Nanobody variants against a PadR family regulator

The surface this nanobody covers is made mostly of loops, with a short strand and parts of helices alongside. It combines an aromatic and proline patch with many charged side chains, both acidic and basic. The target is a PadR family transcriptional regulator from Nocardiopsaceae, possibly just one domain of it. All structures and binding outcomes here come from computation, and none has been measured.

Target: MHDVKITITVAKVLKAFLEDASAPRYGFDLMRDTQLASGTLYPILARLEKAEWLTSEFEDIDEEAEGRPARRFYTITANGASSARIGLAELHAQIWPGARRFRLGHQEGTA

Starting nanobody: QVQLQESGGGLVQAGGSLRLSCAASGNTSSIYIMGWYRQAPGKEREFVAAIMRRGTAYYADSVKGRFTISRDNAKNTVYLQMNSLKPEDTAVYYCASMGYDYWGQGTQVTVSS

Backbone model:
């Protein structure tokens, strides 16, 4: 398990990916969807990518022919999606301790 | 500016197939990723499939193995081949580009049991 500290701002980014986990995302679209500035968002994306929760790549275009720079897009990994769901559940339990007990007792019926 | 026009929706029996098309016009050089989203009544819009200009495709888990996205770059058109349709696939299907910056008007797909 990679060590990613899930703050409120990291949680906003993870929730944006988990809404449509298989969909690729541009950084600009993530700024819009999370309402985070680039100076906050991109360090989070870098940390998540270093932890292998995300992958990224640039558009494969001829920049001169297209008249624009290639843009980077991100995809959450299967491991990242699983780890994000666990981390978001733990954050929720820390914020609302009564909810933590309910969620743990409800999960899977036998856990 | 980019305009997206969907077509190919309709009524089909469960187990049947439909093919949706999305034609892009305008400044299409700005488009790299095109895709399909759907919205059933009372539900939020959800991701279905996307394709990059060079053919790499992404699918929601609920449609993997049944739906295939493809594109014809010469026509600036993206297709969604939908096989083995289920009543749960009933929704308005929207074509979208560039992380939802451009959207079509939607085309209704109804799958009867």
């Amino acid at each position: 398990m990679h060590d990613v500290k899930i703050t409120i701002t990291v949680a906003k980014v993870l929730k944006a990916f988990l809404e449509d986990a298989s969909a690729p995302r541009y950084g600009f679209d993530l700024m819009r969807d999370t309402q985070l500035a680039s100076g906050t968002l991109y360090p989070i994306l870098a940390r998540l990518e270093k932890a292998e929760w995300l992958t990224s790549e640039f558009e494969d275009i001829d920049e001169e022919a297209e008249g624009r720079p290639a843009r980077r897009f991100y995809t959450i990994t299967a491991n990242g999606a699983s780890s994000a769901r666990i981390g978001l559940a733990e954050l929720h339990a820390q914020i609302w301790p009564g909810a933590r007990r309910f969620r743990l007792g409800h999960q899977e019926g036998t856990a | 500016q980019v305009q997206l026009q969907e077509s190919g929706g309709g009524l089909v029996q469960a187990g049947g197939s439909l093919r949706l098309s999305c034609a892009a016009s305008g400044n299409t050089s700005s488009i790299y990723i095109m895709g399909w989203y759907r919205q059933a009544p009372g539900k939020e819009r959800e991701f279905v499939a996307a394709i990059m200009r060079r053919g790499t495709a992404y699918y929601a888990d609920s449609v993997k193995g049944r739906f295939t996205i493809s594109r014809d770059n010469a026509k600036n058109t993206v297709y969604l081949q939908m096989n083995s349709l289920k009543p749960e696939d009933t929704a308005v299907y929207y074509c979208a580009s560039m992380g939802y910056d451009y959207w079509g008007q939607g085309t209704q797909v109804t799958v009867s049991s």

Residues are numbered sequentially along each chain, not by an antibody scheme. Every mutation is in the binder, and each variant is built from and compared with the current lead, initially the starting nanobody.

What happens with p.Tyr32Arg/p.Tyr58Phe/p.Met98Glu, one mutation in each CDR?

Prediction: The modelled interface deteriorates sharply, and no reliable pose emerges. In the lead, binder Tyr32 lies against target Glu59, Asp60, Ile61 and Phe73, Tyr58 rests on target Pro24, and Met98 grazes target Tyr26 and Asp29. Two new charges may be hard to accommodate, but this variant cannot separate the three effects.

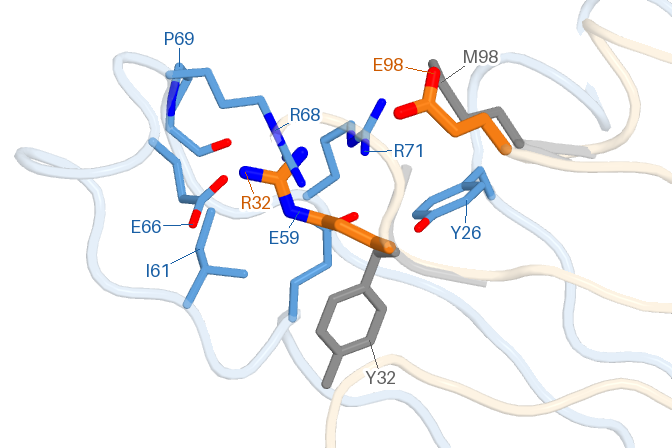
p.Tyr32Arg and p.Met98Glu are overlaid on the earlier pose near target Tyr26, Glu59 and Arg71, with old side chains gray, new ones orange and target residues blue. Only one of the repeated predictions is pictured each time, with dashes for its possible hydrogen bonds; the text goes by what most predictions agree on, which may be fewer bonds.

What does p.Ile33Gly do in CDR1?

Prediction: Predicted affinity is much lower. Binder Ile33 nestles against target Pro24, Tyr26 and Phe73. Glycine offers these rings no side chain and makes the backbone more flexible, either of which could explain why the variant finds no convincing pose.

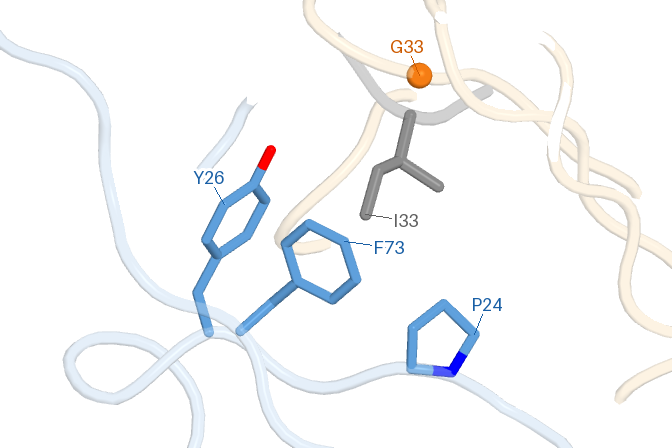
p.Ile33Gly is overlaid on the earlier pose beside target Pro24, Tyr26 and Phe73.

How does p.Tyr32Arg fare alone?

Prediction: Predicted binding is greatly reduced, with no dependable pose. Besides its packing, binder Tyr32 hydrogen-bonds to the backbone of target Asp60. Arginine might seem suited to the nearby acids, but it probably cannot replace a flat ring against target Ile61 and Phe73.

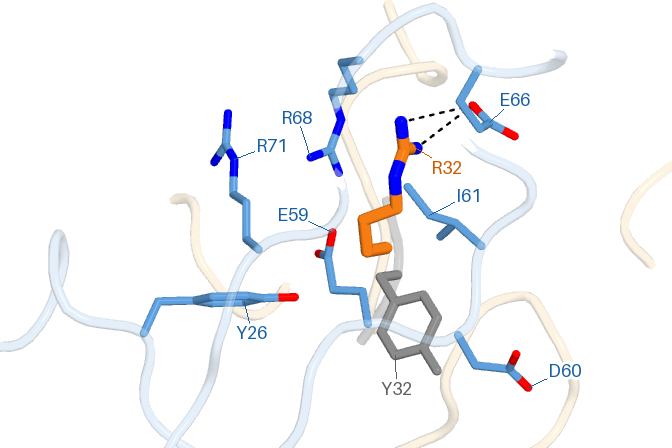
p.Tyr32Arg is shown with target Glu59, Asp60, Ile61 and Arg68.

And p.Tyr32Asn, a neutral polar residue at the same position?

Prediction: The modelled interface deteriorates badly, and the binder cannot be placed with confidence. Asparagine can form hydrogen bonds but is much shorter than tyrosine. Since charged and neutral replacements both fare poorly, the ring's reach and packing area are likely what matter.

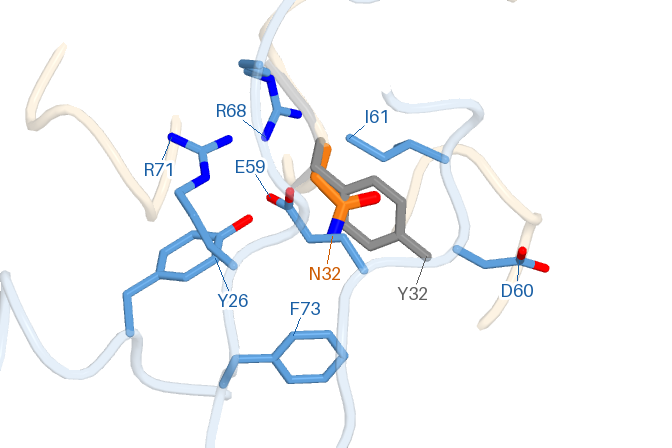
p.Tyr32Asn is overlaid on the earlier pose near target Asp60, Ile61 and Phe73.

What is the effect of p.Tyr58Phe by itself in CDR2?

Prediction: Predicted binding is improved, and this variant becomes the current lead. The binder's ring sits on target Pro24 before and after, so the contacts do not explain the gain. Aromatic rings stack well on proline, and removing the hydroxyl may spare the cost of partly burying a polar group.

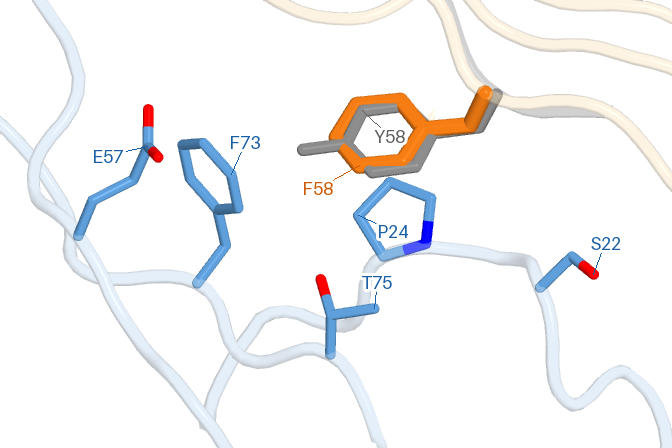
p.Tyr58Phe is shown with target Ser22, Pro24 and Phe73.

What follows from p.Ala57Thr/p.Met98Phe/p.Tyr100Ser, spanning CDR2 and CDR3?

Prediction: The modelled interface improves, and all three mutations join the lead. Where binder Met98 made only glancing contact, Phe98 packs against target Pro24 and Tyr26. Binder Ser100 brushes target Arg71, which the tyrosine did not steadily reach, and the backbone of binder Gly99 gains a hydrogen bond to that arginine. Binder position 57 has no lasting contact either way. The added packing is a plausible cause, but no single mutation can be credited.

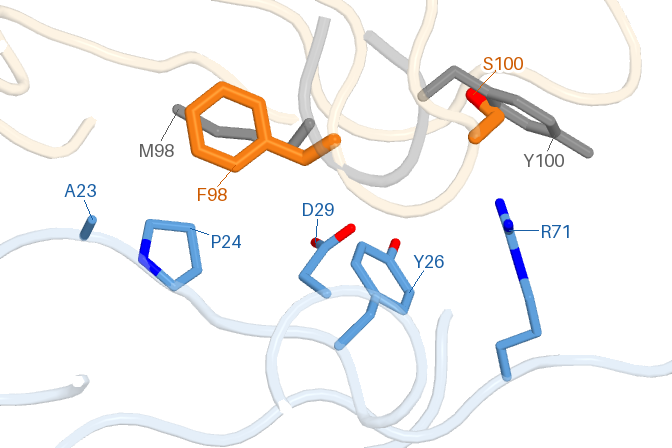
p.Met98Phe and p.Tyr100Ser are shown with target Pro24, Tyr26, Asp29 and Arg71.

How does the new lead respond to p.Phe98Glu?

Prediction: Predicted affinity is far lower, and no trustworthy pose is found. Binder Phe98 covers target Pro24 and Tyr26. Glutamate would put a water-seeking carboxylate against those rings and near target Asp29, presumably a poor exchange for nonpolar packing.

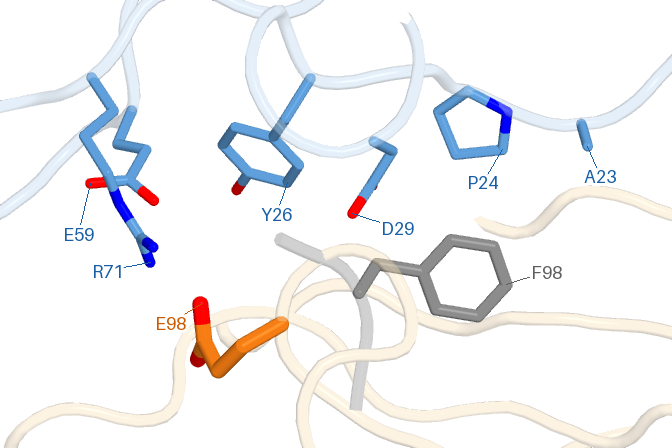
p.Phe98Glu is overlaid on the earlier pose near target Pro24, Tyr26 and Asp29.

What about p.Arg53Glu, a charge reversal in CDR2?

Prediction: Predicted binding is strongly reduced, leaving the pose unresolved. Binder Arg53 forms a salt bridge with target Glu66 while lying close to the like-charged target Arg68. Glutamate could in principle pair with Arg68, but losing the bridge and facing Glu66 with another acid appears to count for more.

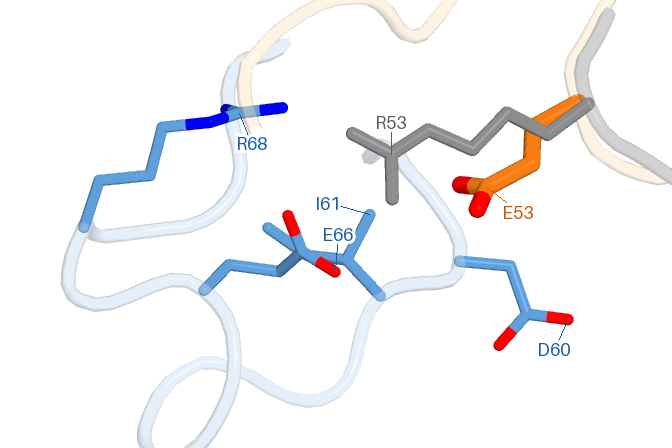
p.Arg53Glu is overlaid on the earlier pose near target Glu66 and Arg68.

What if that position is made neutral with p.Arg53Ser?

Prediction: The modelled interface deteriorates markedly. Binder Ser53 makes no stable target contact, and the backbone hydrogen bond from binder Ser29 to target Arg68 also disappears. The bridge to target Glu66 thus seems worth more than relief from the neighbouring positive charge, perhaps because it steadies this part of the target.

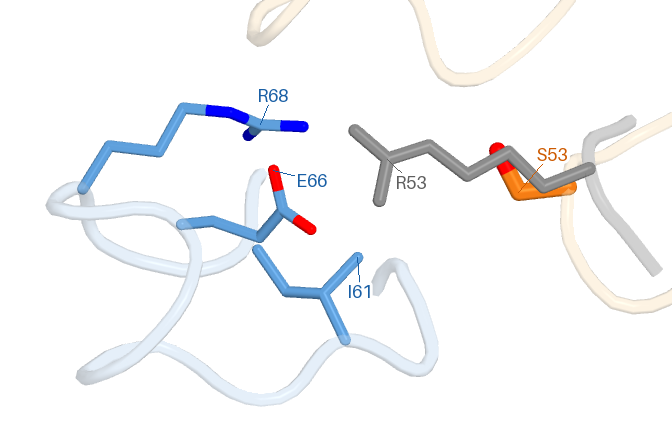
p.Arg53Ser is shown with target Ile61, Glu66 and Arg68.

Where does p.Ser29Thr/p.Ile33Thr/p.Asp101Asn leave the design?

Prediction: Predicted binding is essentially unchanged, and the lead stays as it is. Binder Thr29 keeps the backbone hydrogen bond to target Arg68. Binder Thr33 gives up packing on target Pro24 and Phe73 but retains target Tyr26 and hydrogen-bonds to it. Binder Asn101 trades a salt bridge with target Arg32 for packing on target Phe28. Elsewhere, binder Met52 gains contact with Pro24 and binder Tyr32 loses Phe73. Gains and losses may roughly cancel.

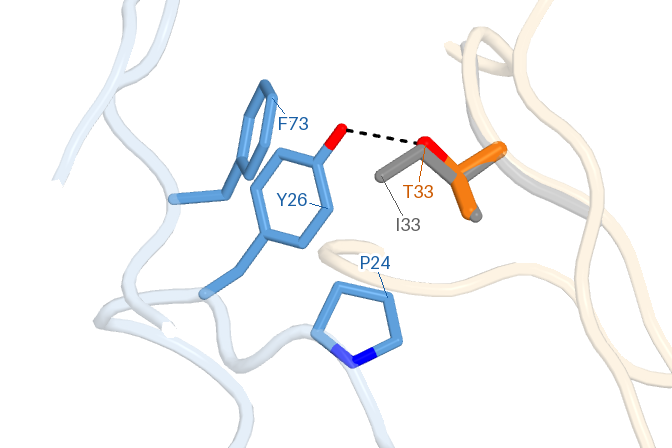
p.Ile33Thr is shown with target Pro24, Tyr26 and Phe73.

What does p.Tyr32Asn do in the current lead?

Prediction: Predicted affinity is much lower here too, without a credible pose. The lead's CDR2 and CDR3 mutations apparently cannot make up for the contacts of binder Tyr32 with target Glu59, Asp60, Ile61 and Phe73.

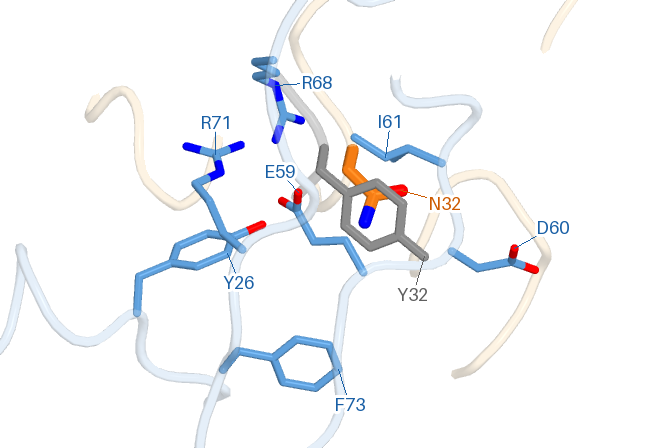
p.Tyr32Asn is shown with target Glu59, Asp60, Ile61 and Phe73.

How does the shorter acid of p.Phe98Asp behave?

Prediction: Predicted binding is heavily reduced. Binder Asp98 forms a salt bridge with target Arg71 in place of the packing on target Pro24 and Tyr26, and the pose shifts. Binder Tyr32 and Ile33 both lose target Phe73, while binder Gly99 loses its hydrogen bond to Arg71. One new ion pair seems poor compensation for disturbing the nonpolar cluster.

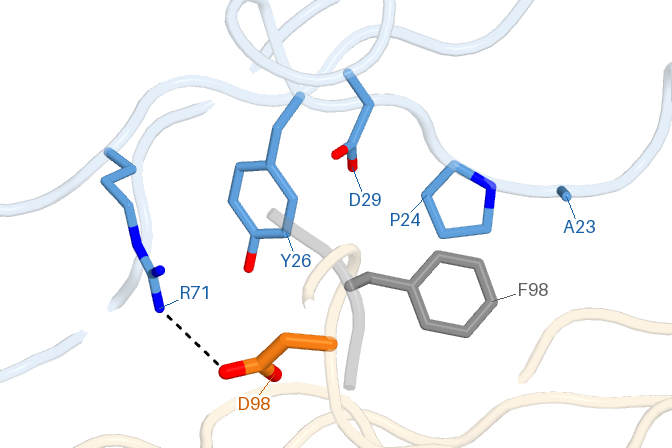
p.Phe98Asp is shown with target Pro24, Tyr26 and Arg71.

What comes of p.Ile33Val/p.Phe58Gln/p.Phe98Asn?

Prediction: The modelled interface deteriorates severely, and no well-defined pose remains. All three original binder residues touch target Pro24, with Ile33 and Phe98 also reaching target Tyr26. Making them smaller or more polar together probably uncovers this patch, though each mutation's share is unknown.

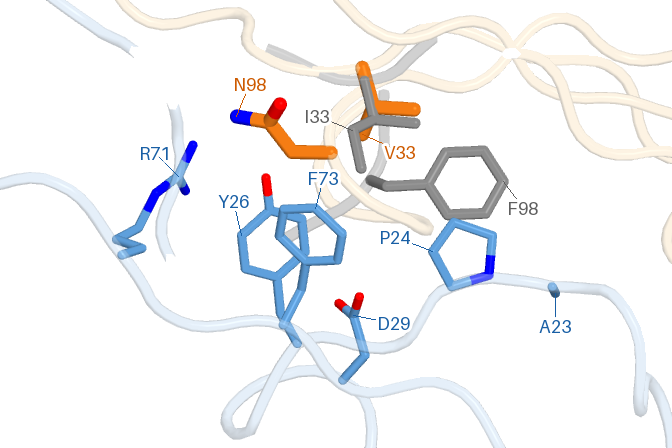
p.Phe98Asn and p.Ile33Val are overlaid on the earlier pose near target Pro24, Tyr26 and Phe73.

How about p.Ile33Phe/p.Tyr59Leu/p.Asp101Gly?

Prediction: Predicted affinity is substantially lower. Binder Phe33 still meets target Pro24, Tyr26 and Phe73, but Leu59 only skims target Ser22, where Tyr59 made a backbone hydrogen bond, and Gly101 loses the bridge to target Arg32. Binder Arg54 gains packing on target Asp60, yet three other binder contacts go: Tyr32 with Phe73, Phe98 with Tyr26, and Gly99 with Arg71. The larger ring may crowd its neighbours, but the other two mutations could equally be responsible.

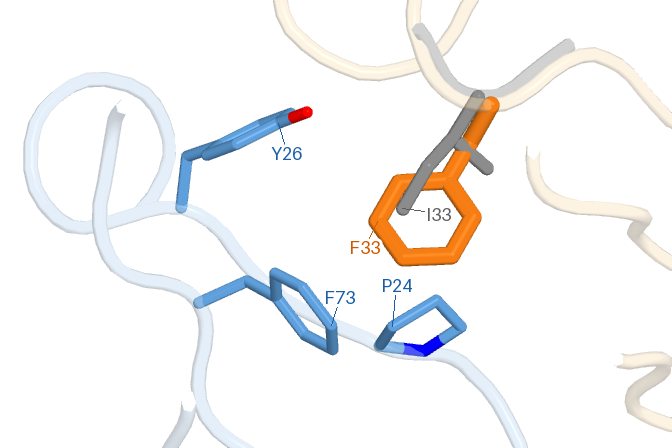
p.Ile33Phe is shown with target Pro24, Tyr26 and Phe73.

What happens when p.Gly99Asp adds a side chain in CDR3?

Prediction: Predicted binding is drastically reduced, and the model settles on no clear pose. Binder Gly99 hydrogen-bonds through its backbone to target Asp29 and Arg71. That close approach may leave no room for a side chain, and an acid could also be repelled by Asp29.

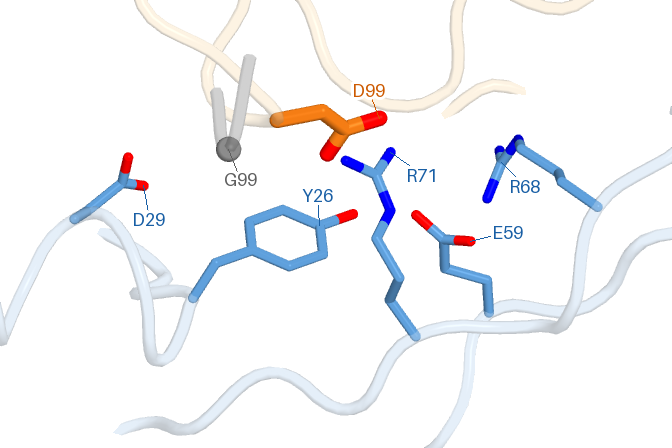
p.Gly99Asp is overlaid on the earlier pose near target Tyr26, Asp29 and Arg71.

What is the result of p.Ile33Val alone?

Prediction: The modelled interface deteriorates greatly. One carbon shorter than isoleucine, binder Val33 makes only faint contact with target Pro24 and Tyr26 and no longer packs on target Phe73. The similarly sized threonine was tolerated alongside other mutations, possibly through its hydrogen bond to Tyr26, which valine cannot form.

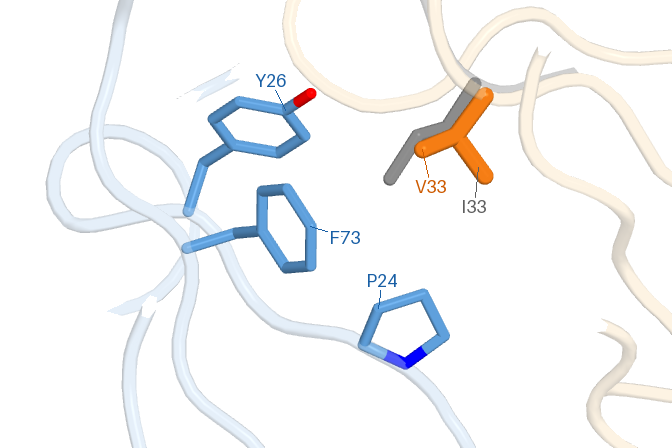
p.Ile33Val is shown with target Pro24, Tyr26 and Phe73.

What does p.Met52Thr bring to CDR2?

Prediction: Predicted affinity is higher, and the mutation is carried into the lead. Binder Met52 packs on target Phe73, whereas Thr52 only just reaches it. Meanwhile, binder Arg54 gains packing on target Asp60. The shorter, less flexible side chain may let the loop settle more comfortably, though the contacts explain the gain only in part.

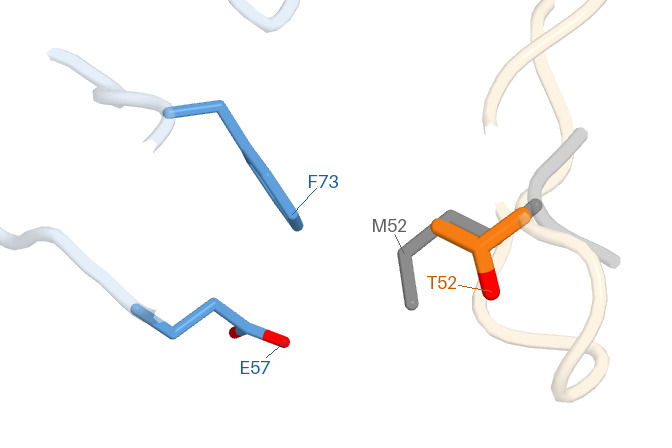
p.Met52Thr is shown with target Glu57 and Phe73.

What changes with p.Phe58Leu?

Prediction: Predicted binding is sharply reduced. Binder Leu58 still packs on target Pro24, so the contacts alone do not account for the drop. A flat aromatic face probably suits the proline better than a branched aliphatic chain does.

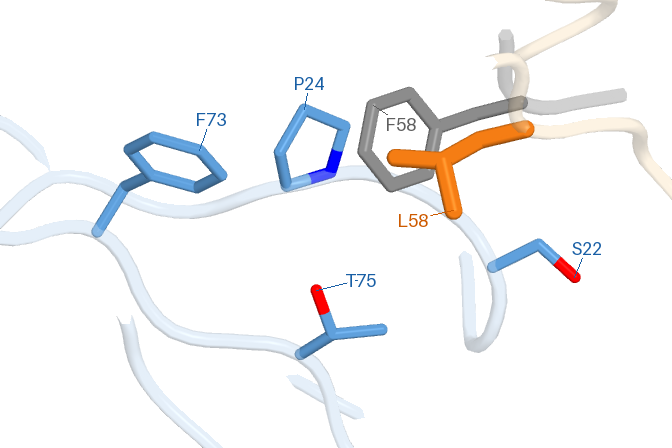
p.Phe58Leu is shown with target Ser22, Pro24 and Phe73.

How does p.Tyr32Arg fare in the lead that carries Thr52?

Prediction: Once more, predicted affinity is far lower and no reliable pose appears. Binder Tyr32 still supplies broad packing and the hydrogen bond to the backbone of target Asp60, and nothing gained elsewhere seems to replace them.

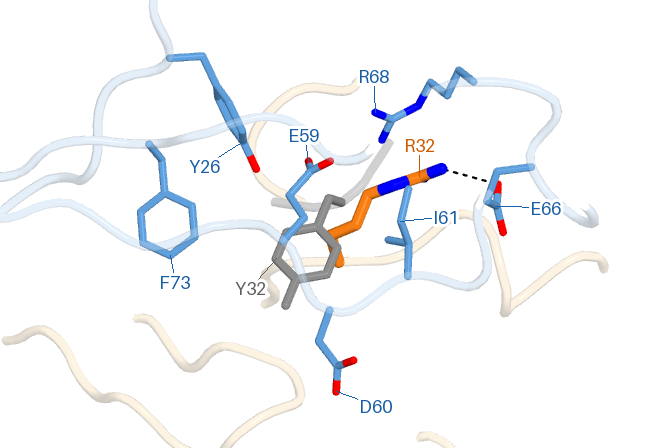
p.Tyr32Arg is shown with target Glu59, Asp60, Ile61 and Phe73.

The best design overall carries p.Met52Thr/p.Ala57Thr/p.Tyr58Phe/p.Met98Phe/p.Tyr100Ser. Its predicted binding is greatly improved over the start, and its interface is modelled with confidence.

Final nanobody: QVQLQESGGGLVQAGGSLRLSCAASGNTSSIYIMGWYRQAPGKEREFVAAITRRGTTFYADSVKGRFTISRDNAKNTVYLQMNSLKPEDTAVYYCASFGSDYWGQGTQVTVSS

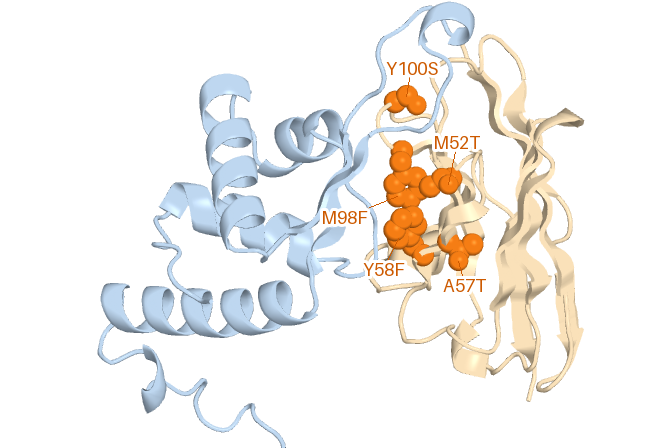
The final complex shows the target in pale blue and the binder in pale orange, with side chains that differ from the start as orange spheres.

What does this target want from a binder?

The predictions favor close nonpolar cover of target Pro24, Tyr26 and Phe73. On the binder, that means phenylalanine at 58 and 98 and isoleucine at 33, with Phe47 and Ala50 also lying against Pro24. They consistently favor tyrosine at binder position 32, packing on target Glu59, Asp60, Ile61 and Phe73 and hydrogen-bonding to the Asp60 backbone. More contact is not always preferred, since threonine outperforms methionine at binder position 52.

Around this core, the predictions favor arginine at binder position 53 to pair with target Glu66, and glycine at 99 for its backbone bonds to target Asp29 and Arg71. Binder Arg54 and Asp101 also bridge to target Asp60 and Arg32, although neither is tested alone.

They disfavor arginine or asparagine at binder position 32, glycine or valine at 33, glutamate or serine at 53, leucine at 58, and acids at 98 or 99. Above all, they favor keeping well-fitted rings over trading them for possible salt bridges, even on so charged a surface.